The target is the Fe-S cluster assembly protein SufT.

Target sequence: MQTEIITNREINAVQIPSGDPFTLPAGTAVIITQTLGGSYTVATQSGLARISSDDADALGIDPNEKASSSTGDALPSDASQEDQVWHQLKQVYDPEIPVDIVNLGLVYDCSISEQDGKNTVDIKMTLTAPGCGMGPVIAADAQARVMTVEGIDEANVDLVWDPAWNQDMISEEGRMKLGMV

Starting minibinder sequence: SHELKREMRRLLRQAQALDYRDKAAIQDMIDKMKRYKDKLLGQKINQVLAQTAIDRLKDLRDTGNEYFLFKAINFMRTLHDAVMQ

Co-folded model of the target and the binder:
């Protein structure tokens, strides 16, 4: 049995898969199912929730051991701005699958443009189906990550449903992480 | 119990071999998972993991979107690991 944790304070959380905000009470028994992308996915008696790593103390997690918001190899010193944007996108996860959105093949397009000295990133990505409540949450994660790149002034994420996603879009690295042969 | 562990391994293998386009096989998997969930008496969080997998299988059946199969397998794997402890 994975270790149950009892929350030690109230947490503002997000319901999965609806994306609805809700308050998780103190004293709630949870099991952590995923710790990727700067957040925790937890299972509770009432369903799944997403909790920010900023609330790691509420889960009894030492601040020095909280979920990393950054994974993977360091970029080369000569990495382009485009490479840096893609690196940040690789830090974004679906809370229900332990593979990043880039390796899952969910990012259909990423372009950087400049106008009047301002750099804008435009991203087209998909998820499961129209009306999925977690879509806007994951899109907001992607936007926030791209905004951390030096020299990016604006990032726009558009959720698209055409073409329909299929498993052939998963990268080789993604297949390895999912245990696909 | 040993029976619950064996059954969970069997269910996980069945799901990993599932044809995401075969709605009858998906419905059979849903029905088996519902019966398995009912055997998890007193294990409320494990019942939520089972129900989450069931819900993703229903989403797969209803949409035909293969992404829901990968989500279901992920939660079945999580449940498998929890039961094996």
């Amino acid at each position: 049995m994975q270790t149950e944790i009892i929350t030690n304070r109230e947490i503002n959380a997000v319901q999965i898969p609806s994306g609805d905000p809700f308050t998780l009470p103190a004293g709630t028994a949870v099991i952590i199912t995923q710790t990727l992308g700067g957040s925790y996915t937890v299972a509770t008696q009432s369903g799944l929730a997403r909790i920010s790593s900023d609330d790691a103390d509420a889960l009894g997690i030492d601040p020095n051991e909280k979920a990393s918001s950054s994974t993977g190899d360091a970029l080369p010193s000569d990495a382009s701005q485009e490479d840096q944007v893609w690196h940040q996108l690789k830090q974004v996860y679906d809370p229900e699958i332990p593979v990043d959105i880039v390796n899952l093949g969910l990012v259909y397009d990423c372009s950087i443009s400049e106008q009047d000295g301002k750099n804008t990133v435009d991203i087209k990505m998909t998820l499961t189906a129209p009306g999925c409540g977690m879509g806007p949450v994951i899109a907001a994660d992607a936007q926030a990550r791209v905004m951390t790149v030096e020299g990016i002034d604006e990032a726009n994420v558009d959720l698209v449903w055409d073409p329909a996603w299929n498993q052939d879009m998963i990268s080789e690295e993604g297949r390895m992480k999912l245990g696909m042969v | 119990s040993h029976e619950l562990k064996r059954e969970m391994r069997r269910l996980l293998r069945q799901a990993q071999a599932l044809d995401y386009r075969d709605k009858a096989a998906i419905q059979d998997m849903i029905d088996k998972m519902k019966r398995y969930k009912d055997k998890l008496l007193g294990q409320k969080i494990n019942q939520v993991l089972a129900q989450t997998a069931i819900d993703r299988l229903k989403d797969l059946r209803d949409t035909g979107n293969e992404y829901f199969l990968f989500k279901a397998i992920n939660f079945m794997r999580t449940l498998h690991d929890a039961v094996m402890q």

All structures and outcomes here are computed predictions, with nothing measured in the lab.

The first mutant, E66F on the binder's fourth helix, ranks about the same as the starting design. The glutamate lies against the target's W165 and Q167 and hydrogen-bonds to both the backbone and side chain of Q167. Phenylalanine gives up those bonds and rests on target Q167, I170 and M180, while its binder neighbours Y67, F68 and F70 each lose some packing. The new nonpolar contact may roughly repay these losses. A change is kept only if it ranks better, so the start remains the best design so far.

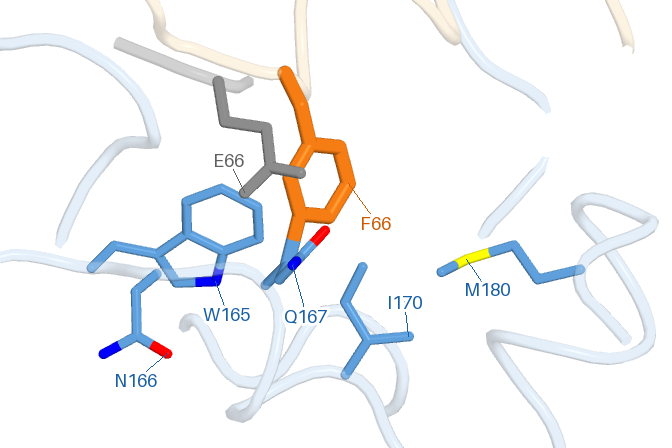
E66F near target W165, Q167, I170 and M180, with the old side chain in gray, the new one in orange and target residues in blue. Each close-up shows one of several predicted models, with close polar atoms joined by dashes; the text counts only contacts that most of the models share.

K71Y, on the same helix, scores below the starting design. The lysine forms salt bridges with D94 and E96 in an acidic loop of the target. Tyrosine still lies against E96 and I97 and hydrogen-bonds to E96, but it has no charge to pair with either carboxylate. Contacts around binder E66 and Y67 also shift, though the lost salt bridges are the likeliest cause. The lysine stays.

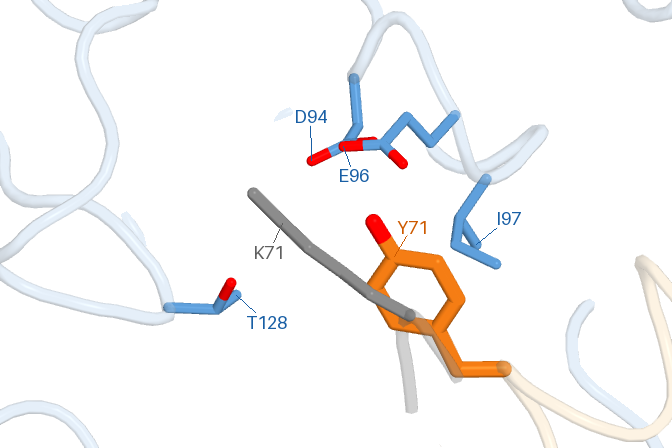
K71Y beside target D94, E96, I97 and T128.

F70W, also on helix 4, is predicted to be tolerated, with no gain over the start. The phenylalanine reaches the target's W165, Q167, I170 and M180. Tryptophan keeps only M180 from that set and adds L178. This largely hydrophobic patch appears to accept an aromatic ring in more than one placement, with no reward for the larger one.

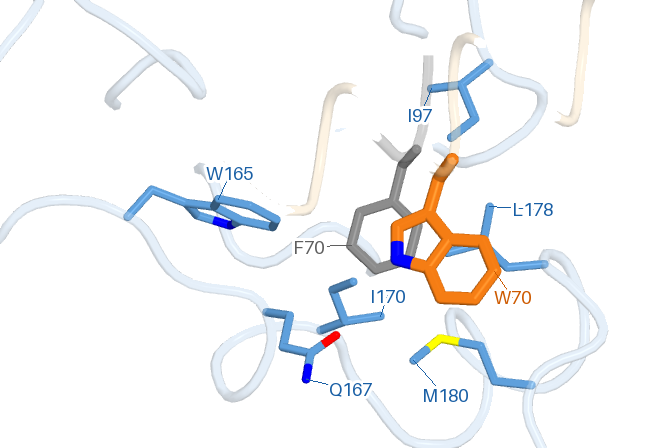
F70W with target W165, Q167, I170, L178 and M180.

With Y67W, the design ranks worse than the start. This helix 4 tyrosine hydrogen-bonds to target D94 and nestles among I97, L106, T128 and W165. Tryptophan bonds to T128 instead, leaves L106 and spreads onto L104, I170 and L178. Around it, binder E66 loses its bond to the target's Q167 backbone, and F68 and F70 lose some packing. The indole may be too bulky to sit well here, even though it reaches more of the target, and the change is dropped.

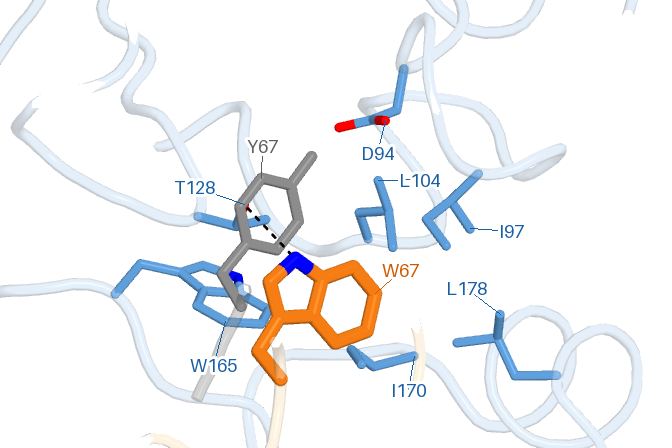
Y67W among target D94, I97, L104, T128, W165, I170 and L178.

V48H, on helix 3, is predicted to be damaging relative to the start. The valine sits against the target's Q45 and G47, where a short loop runs into a strand. Histidine keeps both contacts and adds S46, but binder T52 comes away from target L48. A larger, more polar side chain plausibly fits this turn less well than a compact aliphatic one, so the valine is retained.

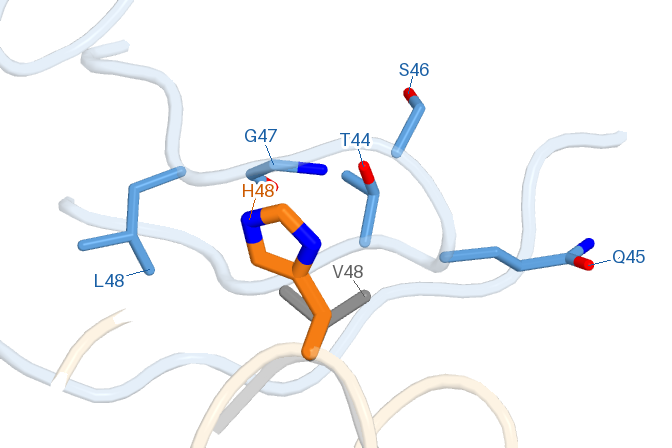
V48H against the target segment from T44 to L48.

Y67F scores level with the starting design. Removing the hydroxyl removes the hydrogen bond to target D94, while the ring stays against I97, T128 and W165 and exchanges L106 for L104. The D94 bond therefore looks dispensable. Binder E66, F68 and F70 lose the same contacts as they do with tryptophan, although F68 now finds target A129. That points to the size or shape of the indole, more than those shared losses, as the trouble with Y67W.

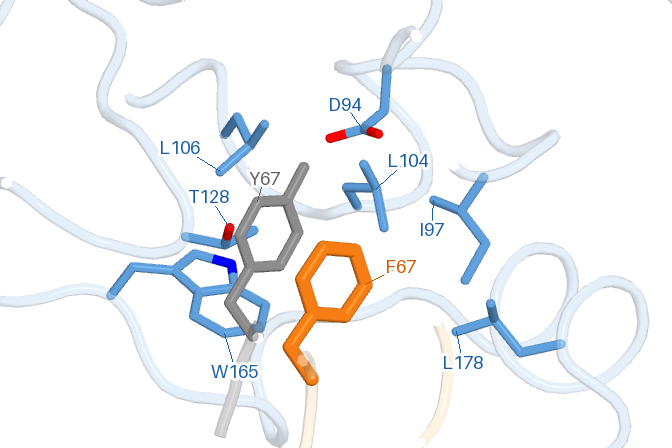
Y67F with target D94, I97, L104, L106, T128 and W165.

Y67M is predicted to be tolerated, leaving the starting design in place. Methionine has neither a ring nor a bond to target D94, yet it still contacts I97, T128 and W165. Taken together, the variants suggest that position 67 needs a hydrophobic side chain that fits among these residues, and that it need not be aromatic.

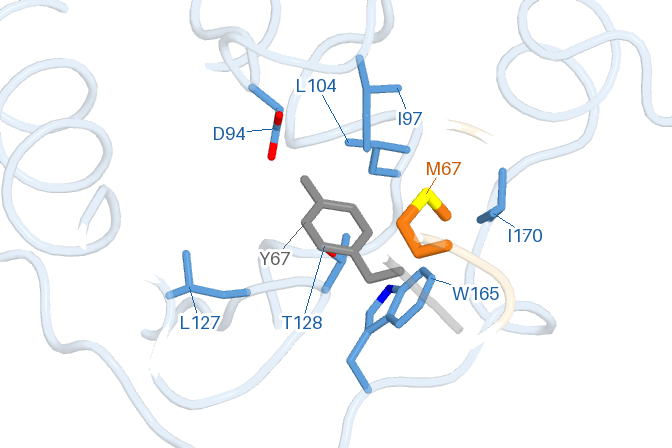
Y67M and the surrounding target residues, including D94, I97, T128 and W165.

N74Y, on helix 4, ranks better than the start and becomes the best design so far. The asparagine hydrogen-bonds to the backbone of target E96. Tyrosine instead lays its ring against I97 and P98 and reaches the backbone of T33, on a target strand, with a hydrogen bond. Elsewhere, binder Y67 gains target L178, binder Q85 gains target Q2, and binder E66 now holds target Q167 through its own backbone in place of its side chain. The gain probably comes from a residue long enough to cover the loop's nonpolar surface while also bonding to the strand.

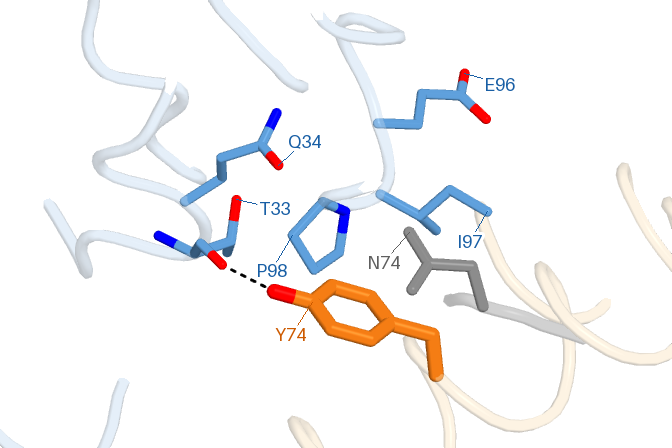
N74Y with target T33, E96, I97 and P98.

Added to the N74Y design, A82R is predicted to be advantageous. The alanine, near the end of helix 4, only grazes target I31. Arginine lies along Q2 and I31, hydrogen-bonds to the Q2 backbone and forms a salt bridge with E4. Binder I45 and L49 lose contact with target A43, and binder Q85 with target Q2. The longer side chain seems to fill space that alanine leaves empty, although this mutant alone cannot separate packing from polar effects. N74Y+A82R is carried forward as the best design so far.

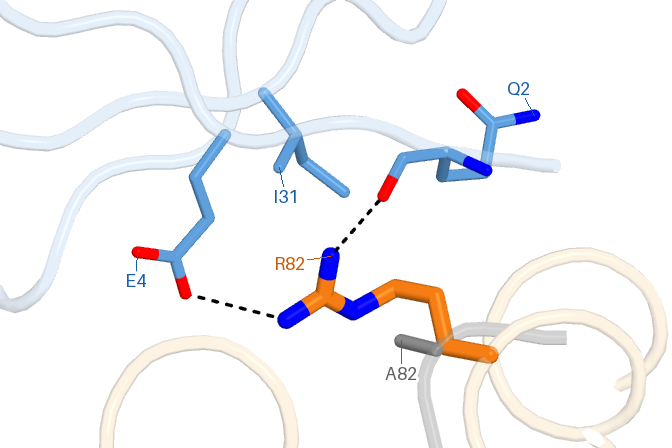
A82R beside target Q2, E4 and I31.

T52V, on helix 3, scores far below N74Y+A82R and is discarded. In that design the threonine makes only slight contact with target L48. Valine, which has a methyl in place of the hydroxyl, sits more firmly against it, and binder Y67 and F70 also gain packing. Meanwhile, binder I45 loses the target's strand residues A29 and V30, and the backbone of binder E66 loses its bond to target Q167. The local contact does not explain so large a drop; the distant changes may reflect a shift in how the binder sits.

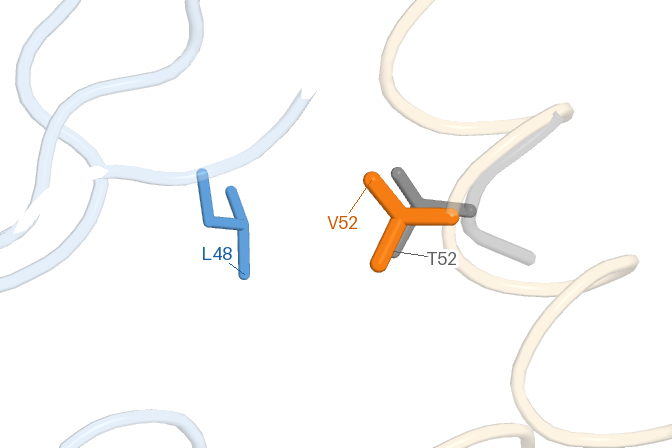
T52V next to target L48.

R10E, on helix 1, leaves the ranking essentially unchanged from the best design so far. Neither arginine nor glutamate makes a lasting contact with the target, which is probably why even a charge reversal has so little effect.

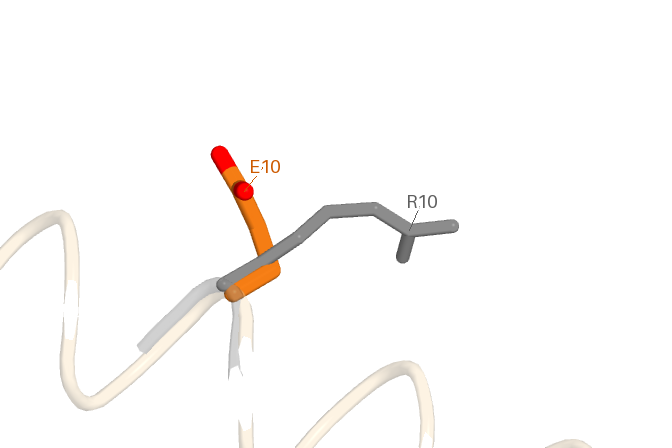
R10E on the binder, with no target residue near enough to be drawn.

Y20W, in a binder loop, ranks alongside N74Y+A82R. The tyrosine hydrogen-bonds to target Q167, whereas tryptophan merely brushes it. That bond appears to contribute little, and the larger ring finds nothing new to cover.

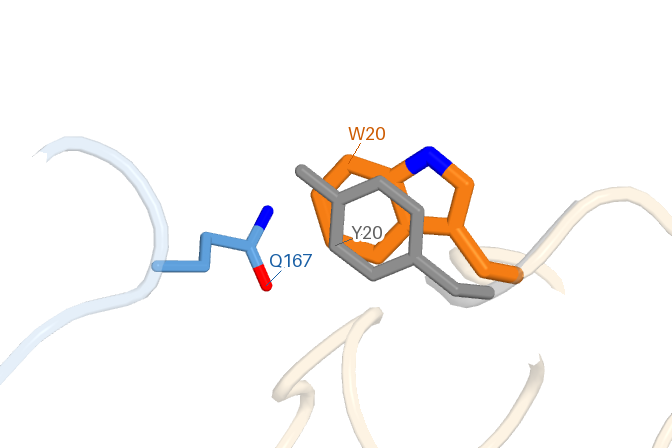
Y20W near target Q167.

R56Y, on helix 3, is predicted to be severely damaging to the best design so far. The arginine forms a salt bridge with target E96. Tyrosine rests against E96 and hydrogen-bonds to it, but the charge pairing is gone. Binder E66 also loses its backbone bond to target Q167 and binder Y67 loses target L178, while binder F70 gains target I170. As with K71Y, a neutral hydrogen bond seems a poor substitute for a positive charge beside the acidic loop. The arginine stays.

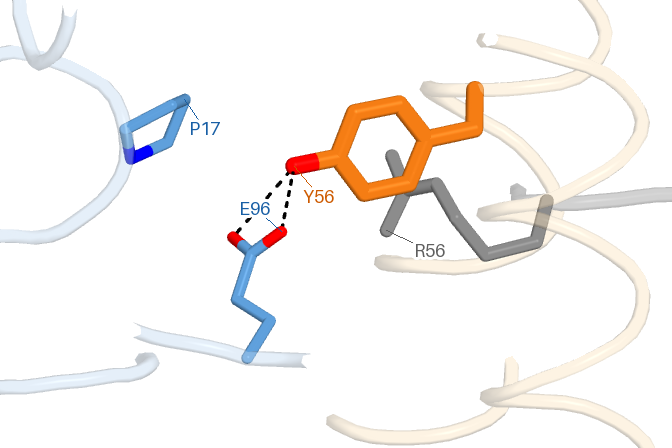
R56Y with target P17 and E96.

R82V scores about the same as N74Y+A82R. Valine loses both the salt bridge to target E4 and the hydrogen bond to the Q2 backbone, but it stays in contact with Q2 and I31. Binder I45 and L49 also recover target A43. This suggests that arginine's advantage over alanine lies mainly in covering Q2 and I31, though the recovered packing could be offsetting the lost polar bonds.

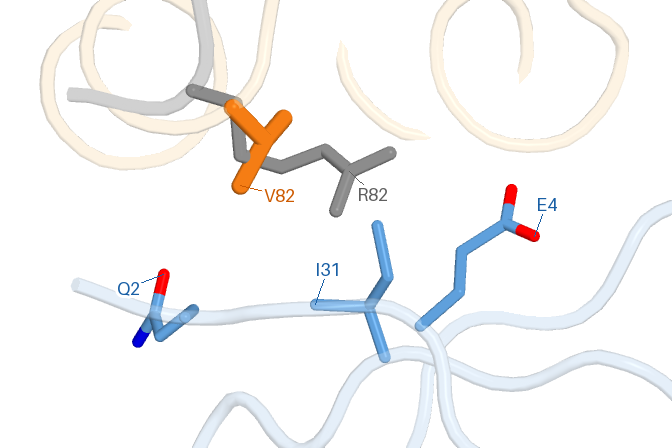
R82V alongside target Q2, E4 and I31.

R82M is predicted to be tolerated, without improving on the arginine it replaces. Like valine, methionine lies against target Q2 and I31, makes neither of the polar bonds and lets binder I45 and L49 return to target A43. Charged, branched and flexible nonpolar side chains thus fare alike, which supports the idea that their shared packing is what counts. The best design so far keeps R82.

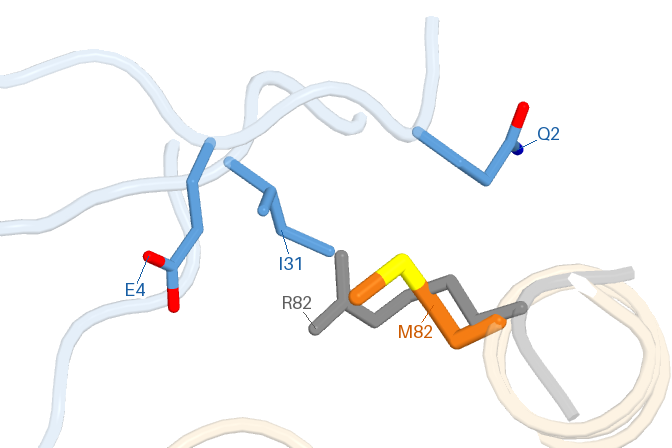
R82M with target Q2, E4 and I31.

The helix 4 mutant F75K ranks worse than N74Y+A82R. The phenylalanine spans the target's L48 and E96. Lysine makes only glancing contact with T33 and L48, and forms no salt bridge with E96. Binder F68 and Y74 pick up some packing, while the backbone bond from binder E66 to target Q167 is lost. This position seems to need the ring's broad nonpolar surface, and a positive charge does not help simply by being near the acidic loop.

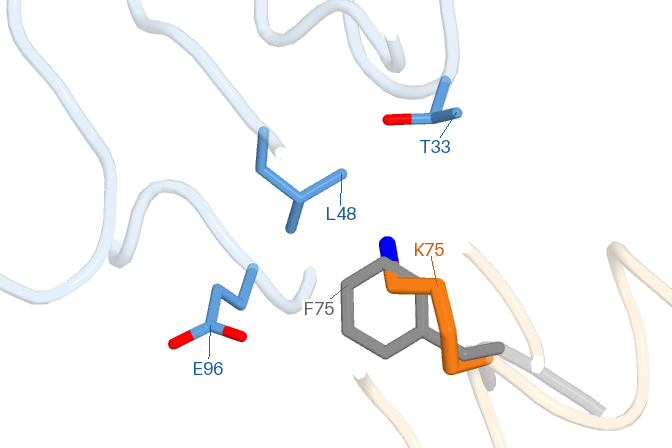
F75K among target T33, L48 and E96.

E66S makes no appreciable difference to the ranking of the best design so far. Here the glutamate holds target Q167 only through its own backbone. Serine preserves that hydrogen bond and adds another to Q167 through its side chain. In line with E66F, the identity of this side chain appears to matter little.

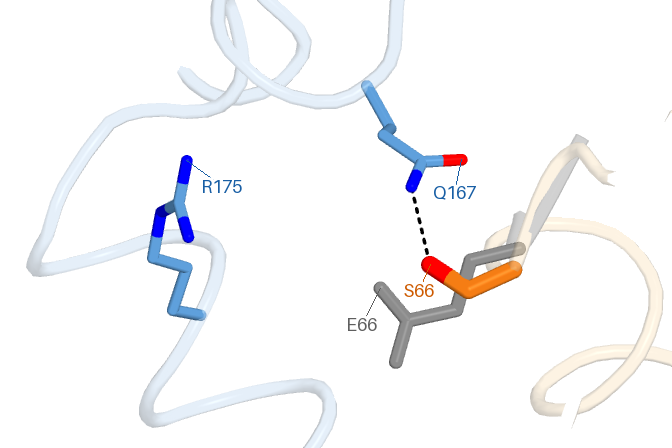
E66S near target Q167 and R175.

R77N, on helix 4, scores on a par with N74Y+A82R and is not adopted. Although this helix supplies much of the interface, neither side chain at position 77 engages the target consistently, so there is probably little to lose or gain from the swap.

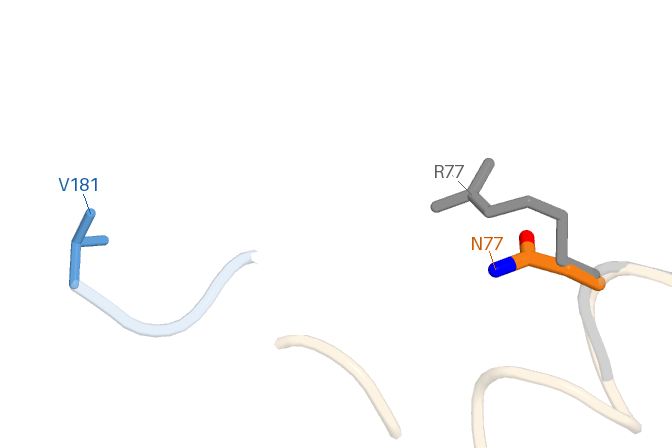
R77N with target V181.

The best design overall is N74Y+A82R. It ranks far better than the starting design, and its interface is predicted with confidence.

Final sequence: SHELKREMRRLLRQAQALDYRDKAAIQDMIDKMKRYKDKLLGQKINQVLAQTAIDRLKDLRDTGNEYFLFKAIYFMRTLHDRVMQ

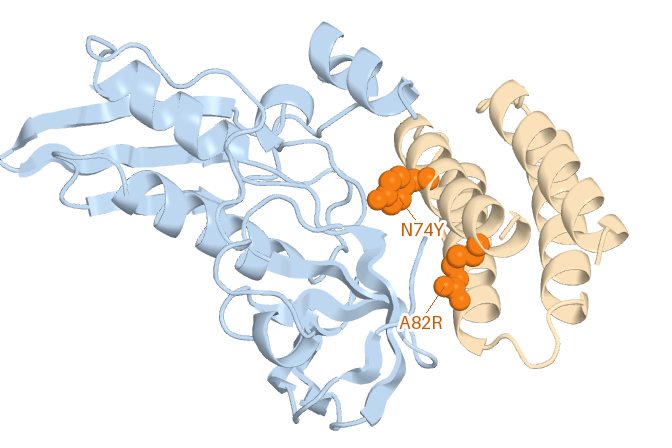
The whole final complex, with the target in pale blue, the binder in pale orange and the side chains changed by N74Y+A82R as orange spheres.

Against SufT, the predictions favor a binder that uses helices 3 and 4 to meet the target's acidic loop with positive charge and to cover the nonpolar surfaces around it. Binder R56 pairs with target E96, and binder K71 with both D94 and E96. Tyrosine is favored over asparagine at binder position 74, where it covers target I97 and P98 and bonds to the T33 backbone. Position 82 does better with a side chain large enough to reach target Q2 and I31, and arginine, valine and methionine serve about equally. Position 67 accepts tyrosine, phenylalanine or methionine against target I97, T128 and W165. Phenylalanine is preferred to lysine at position 75, and compact valine to histidine at position 48. Binder K44, I45, N65 and T78 also contact the target, but their preferences are untested.

The predictions disfavor trading the charge at binder position 56 or 71 for tyrosine, especially at 56, and enlarging position 67 to tryptophan. They also strongly favor keeping T52 over the seemingly conservative valine, for reasons the contacts leave unclear. The changes tried at binder positions 10, 20, 66, 70 and 77 are tolerated but bring no predicted gain.